Student: The target is a histidine kinase-like ATPase domain protein from an unclassified Synechococcus, and the binder is a 74-residue minibinder.
Target sequence: MDNTINKQKPEKYEAPASMEFWDNFTDFATDQIKHSPLDESRAYKLRLAYEELISNIIRYANNATDQEGDFARLEVSLSIKTIDSKPWLILQTKDNGVQFNPNFYNRSPIDTEQPVAERQIGGLGIFLIEQSVDKATYEWRDNKNVYQLKMSC
Starting design: MLSREERRELERQAQALIELARRIVAVVRDPEDLRELLADVIALIRDYAREGASEESLEQLRRIRREIEARIAQ

Folding the sequences together gives this model.
């Protein structure tokens, strides 16, 4: 019997990658995570990672371009998938902004001889994401950045 | 020779890093990861001081450094 999940609530939210939609992105993820199987501590950590990820996407998608007409688009979705016989909560983002590979779990240490501007927020933000979720992944696919934040349930 | 706008941007960057560092301190458990964060914060203090960040921002980073050092000592 195939129970038709997904008909009761929106499972995706899509909007311009812009601070104007920050509350919408935040409310979507907060509501979806709140109704997930995660306990409060792990739900909080996933929200921390999500907020940092969205903040980075918004920063890189819009501040790197001189074009004003075509804001990058950002889609957020949350699903539960069975991987190796265990349920995983997967929060996924897709954006068509400038390609940005965070190199999860392969960050270089901060070098004190390099300029601040080149080792700034991006490195610490990636570190926060790595420390907050069970697994983070990145893929460049179909001309989009695809990020996944994964929590075992 | 930072312009007025460059100085404002530097201060915004510093404040964002301070918030990030506080959040990382709240989630880090592994002592080795905590020591890595400490090294990062020390380097950020040096770099932002060299770039002319405000004393207020530098003091906030130094407070975070002291928090990390205290947790390592436990």
């Amino acid at each position: 019997m195939d129970n038709t999940i997904n008909k009761q609530k929106p499972e995706k939210y899509e909007a311009p990658a812009s601070m104007e939609f920050w509350d919408n992105f935040t409310d979507f993820a907060t509501d979806q995570i709140k109704h997930s199987p995660l306990d409060e501590s792990r739900a909080y950590k996933l929200r921390l990672a999500y907020e940092e990820l969205i903040s980075n996407i918004i920063r890189y998608a819009n501040n790197a371009t001189d074009q004003e007409g075509d804001f990058a688009r950002l889609e957020v979705s949350l699903s539960i998938k069975t991987i190796d016989s265990k349920p995983w909560l997967i929060l996924q983002t897709k954006d068509n902004g400038v390609q940005f590979n965070p190199n999860f779990y392969n960050r270089s240490p901060i070098d004190t001889e390099q300029p601040v501007a080149e080792r700034q927020i991006g490195g610490l933000g990636i570190f926060l994401i790595e420390q907050s979720v069970d697994k983070a992944t990145y893929e460049w696919r179909d001309n989009k950045n695809v990020y996944q934040l994964k929590m075992s349930c | 020779m930072l312009s007025r706008e460059e100085r404002r941007e530097l201060e915004r960057q510093a404040q964002a890093l301070i918030e990030l560092a506080r959040r990382i301190v709240a989630v880090v458990r592994d002592p080795e990861d905590l020591r890595e964060l400490l090294a990062d914060v020390i380097a950020l203090i040096r770099d932002y001081a060299r770039e002319g960040a405000s004393e207020e921002s530098l003091e906030q980073l130094r407070r975070i450094r002291r928090e990390i050092e205290a947790r390592i000592a436990q």
Every structure here, and every gain, loss or lack of change, is a computed estimate, not a measurement.
The first round makes two swaps on the binder's helix 1, L17->R and L20->R. L17 packs against the target's Q120, I121 and L124, and L20 against its I121, L124 and G125. How would the pair change the interaction with the target?

Tutor: It would weaken it greatly, by prediction. With both arginines in place, the model no longer settles on a trustworthy placement, so there are no new contacts to read. A likely reason is that two long, charged side chains replace greasy ones facing the target's I121 and L124. The starting design remains the current lead.

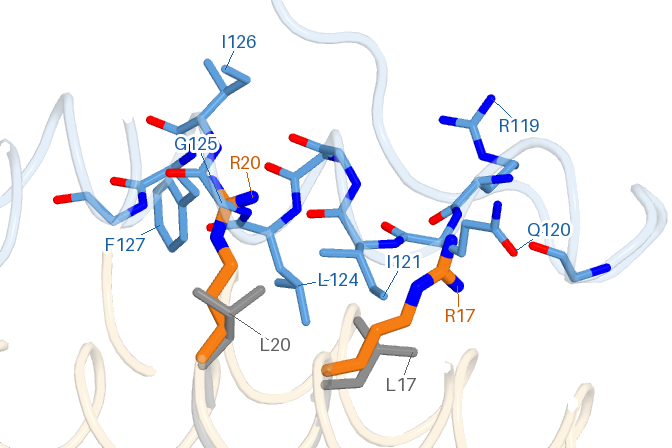
L17->R and L20->R laid onto the earlier design's pose, near the target's I121, L124 and G125, with old side chains gray, new ones orange and target residues blue. Throughout, dashed lines are the polar contacts of just the one model drawn; the discussion ignores those that don't recur across predictions.

Student: Next, L20->F together with R46->K. L20 has the contacts we just described, while R46, on helix 2, only grazes the target's T112. Relative to the current lead, would this be expected to raise or lower binding?

Tutor: Lower it, most likely, and by a wide margin. Again the prediction gives no reliable placement. Phenylalanine is still greasy but bulkier than leucine, so crowding is possible. R46->K keeps the positive charge, yet with both swaps made at once I can't assign the blame. The lead stays put.

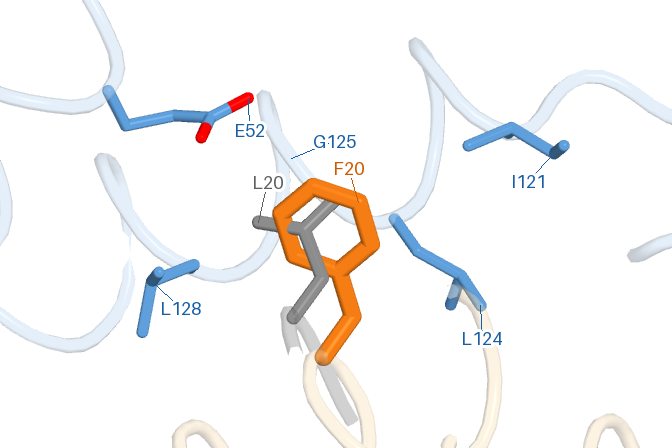
L20->F near the target's E52, I121, L124, G125 and L128.

Student: Now a single swap, V28->A, in the loop after helix 1. V28 packs against the target's Q131. Is this variant worse at binding the target than the current lead?

Tutor: No, it is predicted to be better. A28 makes only slight contact with Q131, so the gain doesn't come from added contact, and the contacts don't explain it. At most, they suggest that valine's extra bulk wasn't earning much beside a polar glutamine. V28->A is carried forward in the new lead.

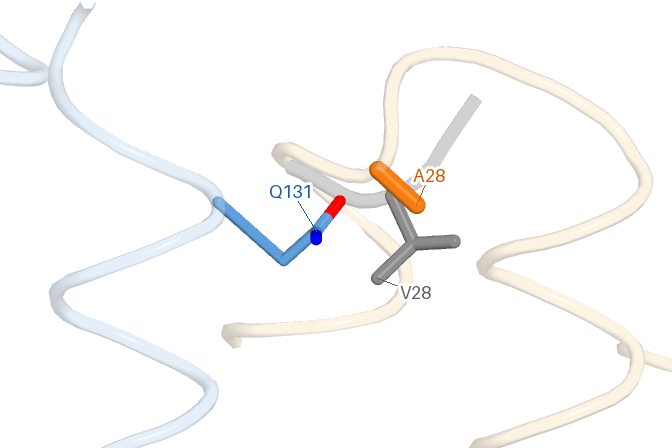
V28->A beside the target's Q131.

Student: On helix 2, D47->L. D47 packs against the target's V116, an acid beside a greasy residue. Is that a gain or a loss for binding, in your view?

Tutor: Seemingly a loss, and a large one in the prediction. The binder shifts on the target: L47 ends up just grazing L128 instead of sitting on V116, and the binder's L44 loses its contact with the target's Q120. Leucine should suit V116 on greasiness alone, so the trouble probably lies in the shifted placement. The lead keeps D47.

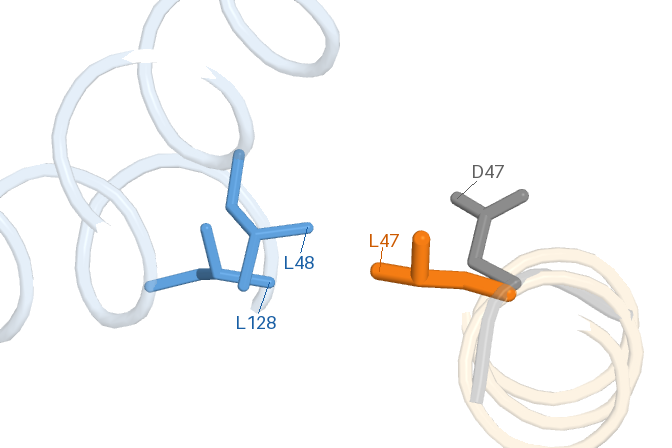
D47->L near the target's L48 and L128, with the old binder laid onto the new pose.

Student: The following round repeats D47->L and adds I24->V on helix 1. I24 packs against the target's L124, F127 and L128. How would the two swaps change the interaction?

Tutor: They would weaken it greatly, according to the model. The binder takes up a different pose, where V24 meets the target's I110 and L47 only skims L48, E51 and L128. Valine is smaller than isoleucine and may fill that greasy spot less well, but D47->L already did badly alone, so this round can't tell us what I24->V does. No change of lead.

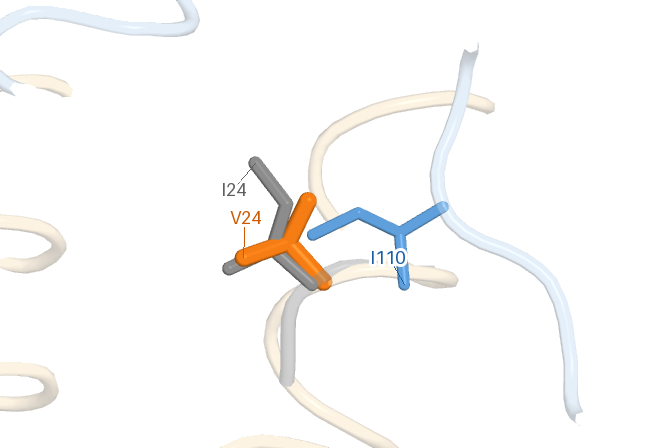
I24->V near the target's I110, with the old binder laid onto the new pose.

Student: Two more on helix 1: R23->K and V27->T. R23 lies along the target's L48 and L128, and V27 packs on K45 and Q131. Would this raise or lower binding relative to the current lead?

Tutor: Lower it, most likely, and severely. No dependable placement comes out of the prediction. R23->K preserves the charge, whereas V27->T puts a polar group where a greasy one was, which makes the threonine the likelier culprit. That is only a suspicion, since the swaps came together. The lead is unchanged.

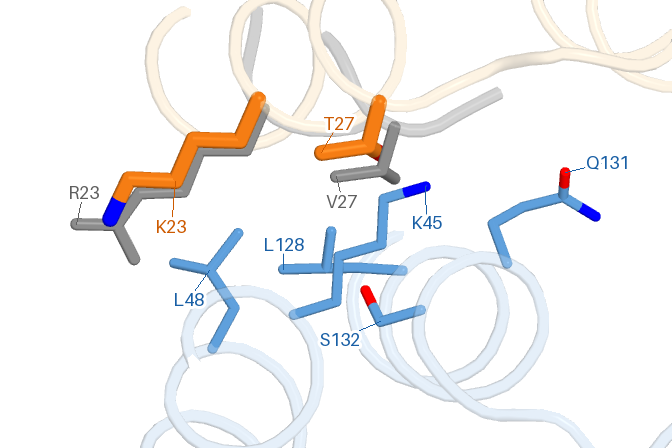
R23->K and V27->T laid onto the earlier design's pose, near the target's K45, L48, L128, Q131 and S132.

Student: Then L17->Y on helix 1 with D40->N on helix 2. L17 still touches the target's Q120, I121 and L124. D40 forms a salt bridge with its R107 and packs on L124. Is this variant worse than the current lead?

Tutor: Yes, it is predicted to be much worse. Y17 keeps I121 and L124 but loses Q120, and N40 packs on I110 with no salt bridge to R107. Asparagine is neutral, so losing that charge pair probably matters, though the tyrosine could share the blame. Neither swap is kept.

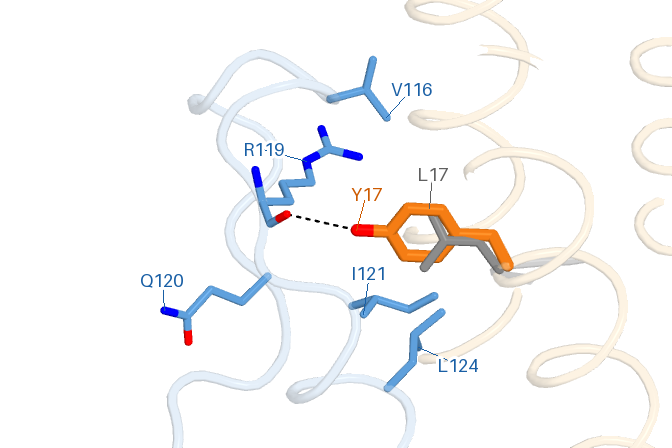
L17->Y near the target's V116, R119, Q120, I121 and L124.

Student: E36->L, also on helix 2. E36 makes a salt bridge with the target's R107 and packs on F127. Gain or loss for binding?

Tutor: Seemingly neither; the prediction calls it a wash. L36 still packs on F127, but the salt bridge is gone. Perhaps a greasier side chain against F127 makes up for the lost charge pair, and D40 is still there to pair with R107. The lead keeps E36.

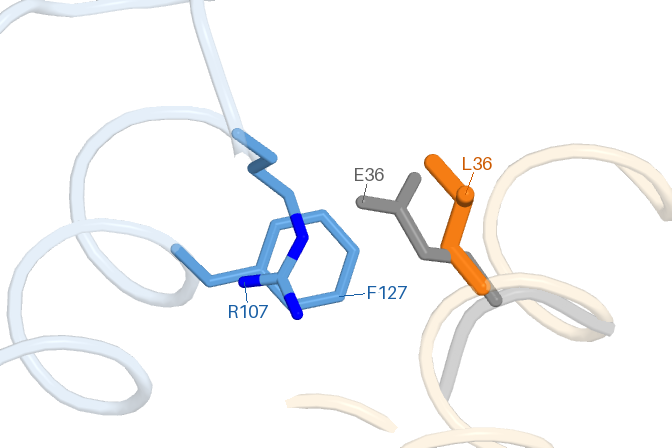
E36->L near the target's R107 and F127.

Student: Now L17->D, combined with D47->L. L17 has its greasy contacts with Q120, I121 and L124, and D47 sits on the target's V116. How would this pair change the interaction?

Tutor: It would strengthen it greatly, the model predicts. D17 forms a salt bridge with the target's R119 and still packs on L124. L47 now packs on T112 and V116, and the binder's L10 also reaches V116. The likely logic is an acid facing an arginine and a leucine facing a valine. D47->L alone was predicted to hurt, so its value seems to depend on its partner; L17->D has not been tried alone. Both swaps enter the new lead.

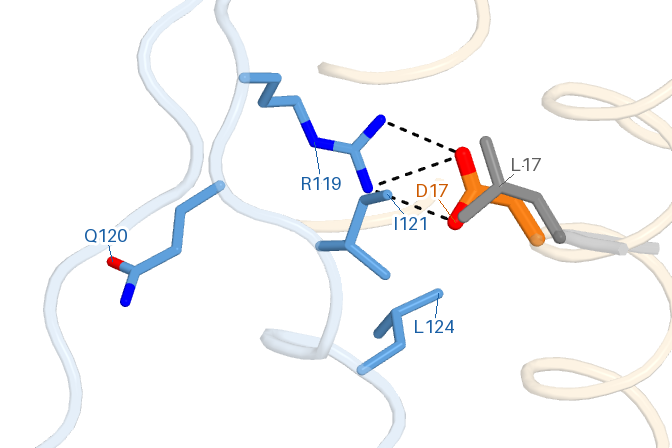
L17->D near the target's R119, Q120, I121 and L124.

Student: From that lead, L10->F and R23->Y, both on helix 1. L10 packs on the target's V116, and R23 on its L48 and L128. Would binding be expected to go up or down?

Tutor: Down, most likely, and far down. Yet the direct contacts look healthy: F10 still packs on V116, and Y23 keeps L48 and L128 while adding a hydrogen bond to S132. What disappears is V27's packing on K45 and Q131. Two bulky rings may disturb the fit nearby, but which one matters is unresolved. The lead holds.

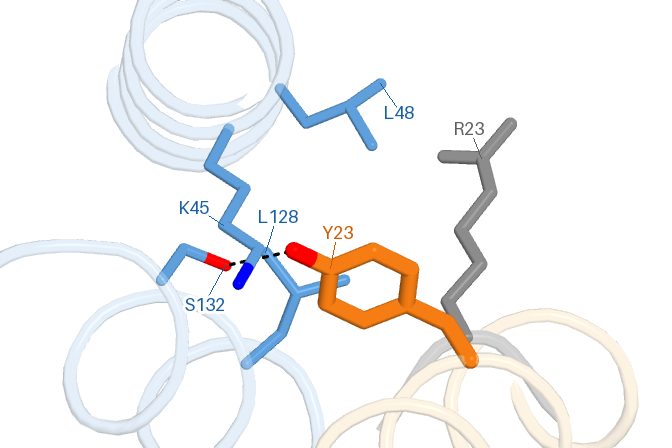
R23->Y near the target's K45, L48, L128 and S132.

Student: R4->P, close to the start of helix 1. R4 has no steady contact with the target. Is the variant worse at binding than the current lead?

Tutor: No, it is predicted to be equivalent. P4 doesn't touch the target either. Proline can disrupt a helix, but this close to the chain's start the model shows no cost, probably because the position lies outside the interface. The lead keeps R4.

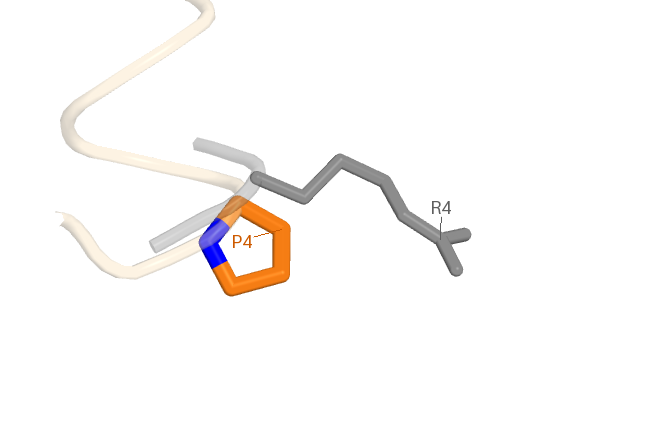
R4->P, with no target residue close enough to be drawn.

Student: L47->Y, at the helix 2 position that became leucine. L47 packs on the target's T112 and V116. Do you see a gain or a loss?

Tutor: Seemingly a loss, and a large one by prediction. Y47 holds on to V116 but loses T112, while the binder's L10 and Y48 both lose their own contacts with V116. Tyrosine is bigger and carries a polar hydroxyl, so it may be crowding its neighbours off that valine. L47 stays in the lead.

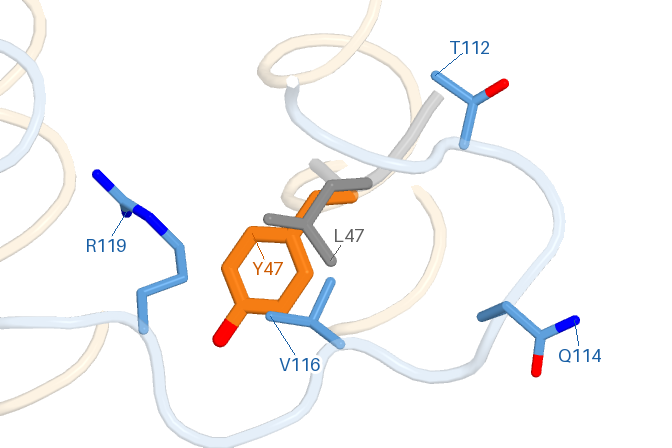
L47->Y near the target's T112, Q114, V116 and R119.

Student: Two on helix 2: D33->Y and R50->L. D33 hydrogen-bonds to the target's Q131 and packs on it. R50's side chain hydrogen-bonds to the backbone of T112 and Q114. How would these swaps change the interaction?

Tutor: They would weaken it greatly, the prediction says. Y33 packs on F127 and Q131 but without the hydrogen bond, and L50 has no steady contact with the target. Leucine's side chain cannot hydrogen-bond at all, so polar links are probably being lost at both places. How the damage divides between them is unknown. The lead is unaltered.

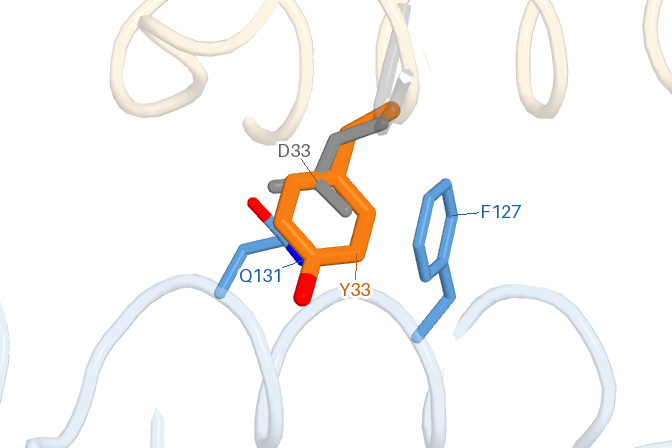
D33->Y near the target's F127 and Q131.

Student: L20->F returns, this time by itself. In this lead L20 packs on the target's L124 and G125. Would it raise or lower binding?

Tutor: Lower it, most likely; the predicted drop is plain but not extreme. Oddly, F20 touches more of the target: E52 and L128 as well as L124 and G125. The contacts therefore don't explain the loss, though the ring's extra bulk may fit at some cost. L20 is retained.

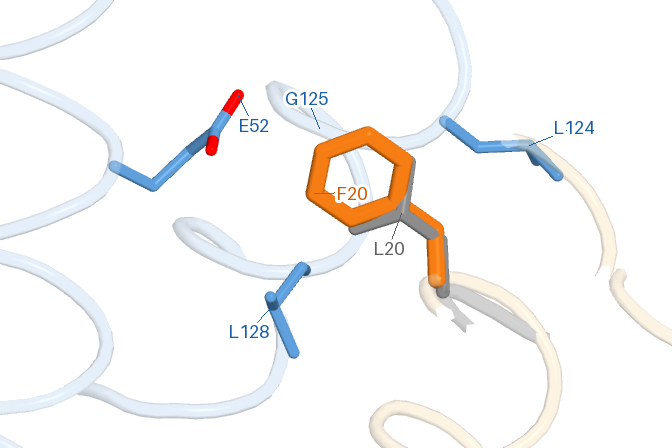
L20->F near the target's E52, L124, G125 and L128.

Student: D40->V with R50->H, both on helix 2. D40 has its salt bridge with the target's R107 and packs on I110 and L124. R50 holds the backbone of T112 and Q114. Is the variant worse than the current lead?

Tutor: Yes, much worse by prediction, with no placement the model can stand behind. Valine cannot pair with R107, and histidine is shorter than arginine and may not reach the same backbone. Either could be to blame, or both. The lead stands.

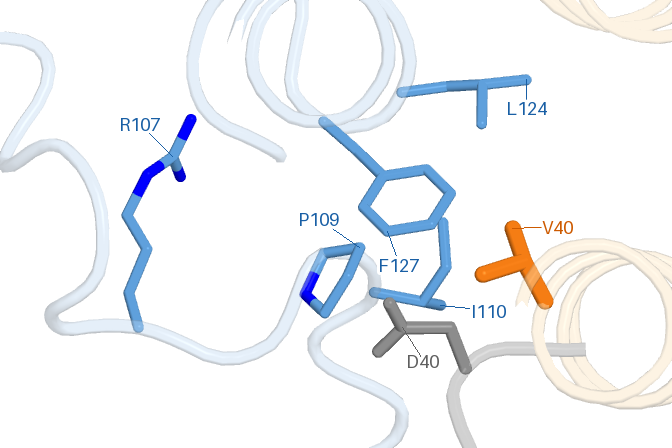
D40->V near the target's R107, P109, I110, L124 and F127.

Student: Back to helix 1 for R23->K and A26->E. R23 packs on the target's L48 and L128; A26 has no steady contact. Gain or loss?

Tutor: Seemingly a gain, of plain size in the prediction. K23 keeps both L48 and L128. E26 picks up a hydrogen bond to the target's Y44 and packs on it, so a position that was idle now takes part. That new polar contact is a reasonable explanation, but the swaps weren't separated. Both join the new lead.

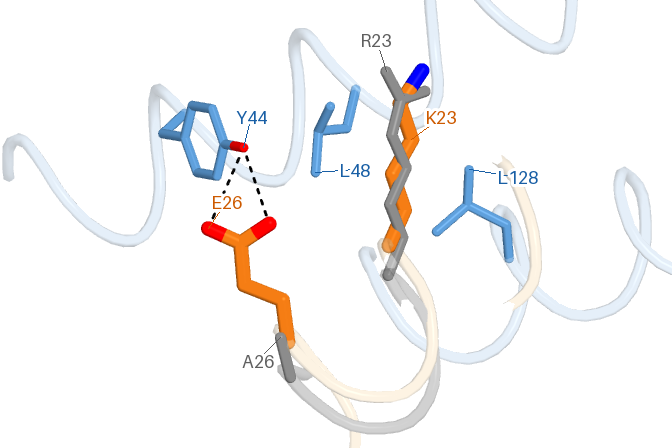
R23->K and A26->E near the target's Y44, L48 and L128.

Student: A16->T on helix 1 and R65->A on helix 3. Neither residue has a steady contact with the target. How would they change the interaction?

Tutor: They likely wouldn't change it, by the model's estimate. T16 and A65 don't touch the target either, which probably accounts for the flat result. The lead carries on without them.

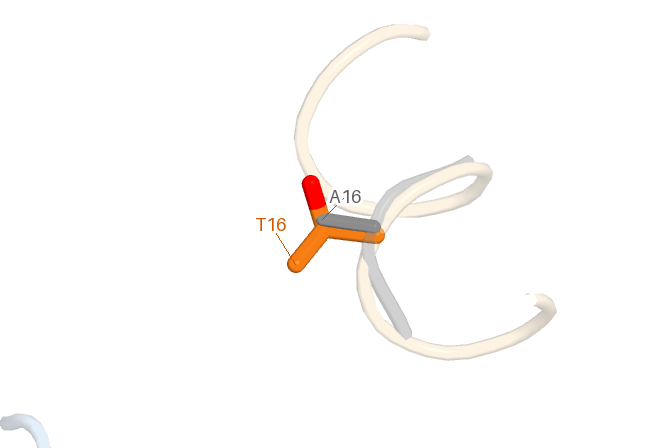
A16->T, with no target residue close enough to be drawn.

Student: And D33->Y with R50->L once more, on this newer lead. D33 still hydrogen-bonds to the target's Q131, and R50 to the backbone of T112 and Q114. Raise or lower?

Tutor: Lower it, most likely, though the predicted loss is smaller than before. Y33 packs on Q131 without the hydrogen bond, and L50 again finds no steady partner. Losing polar links remains the likely reason, still shared between two swaps. The lead keeps D33 and R50.

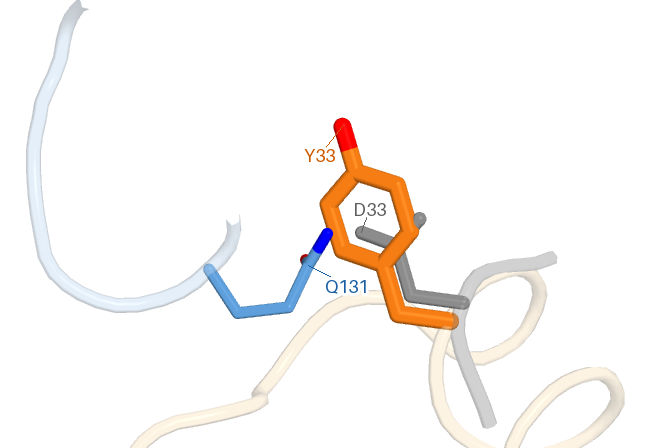
D33->Y near the target's Q131.

Student: So which design comes out on top?

Tutor: The one that gained R23->K and A26->E, which also carries V28->A, L17->D and D47->L. It is predicted to bind far better than the starting design, though whether it binds at all is untested.
Final design: MLSREERRELERQAQADIELARKIVEVARDPEDLRELLADVIALIRLYAREGASEESLEQLRRIRREIEARIAQ

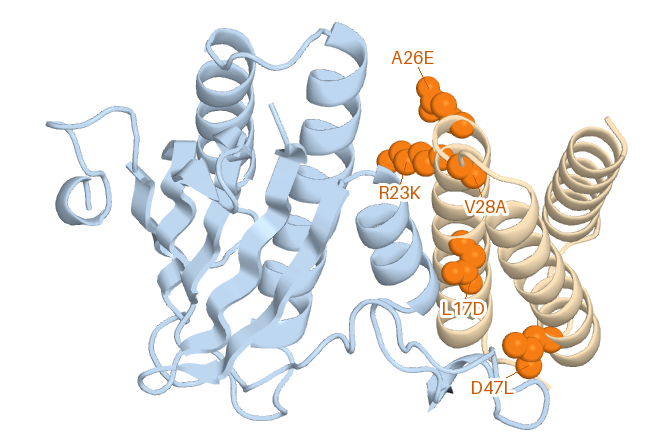
The whole final complex, with the target pale blue, the binder pale orange and the side chains that differ from the start shown as orange spheres.

Student: What does this target want from a binder, then?

Tutor: The predictions favor greasy side chains along its greasy surface, with charged or polar ones placed at particular partners.

On helix 1, position 20 favors leucine, facing L124 and G125; phenylalanine lost out even alone. I24 and V27 pack nearby, and the rounds that changed them failed, though always alongside another swap. Position 17 favors an acid near R119, at least when leucine is at 47. Position 23 accepts lysine along L48 and L128, and glutamate at 26 appears useful beside Y44.

On helix 2, position 47 favors leucine against T112 and V116, but only with aspartate at 17; tyrosine there did badly. Keep D40 for R107, D33 for Q131 and R50 for the backbone of T112 and Q114, remembering that each was only ever changed together with something else. Position 36 is more forgiving: glutamate and leucine came out level, as long as F127 stayed covered.

What to avoid is arginines in place of the leucines at 17 and 20, extra bulk at 20 or 47, and giving up polar partners on helix 2. Don't expect much from positions 4, 16 and 65, which don't touch the target. And don't simply count contacts: V28->A gained while touching less, and L20->F lost while touching more.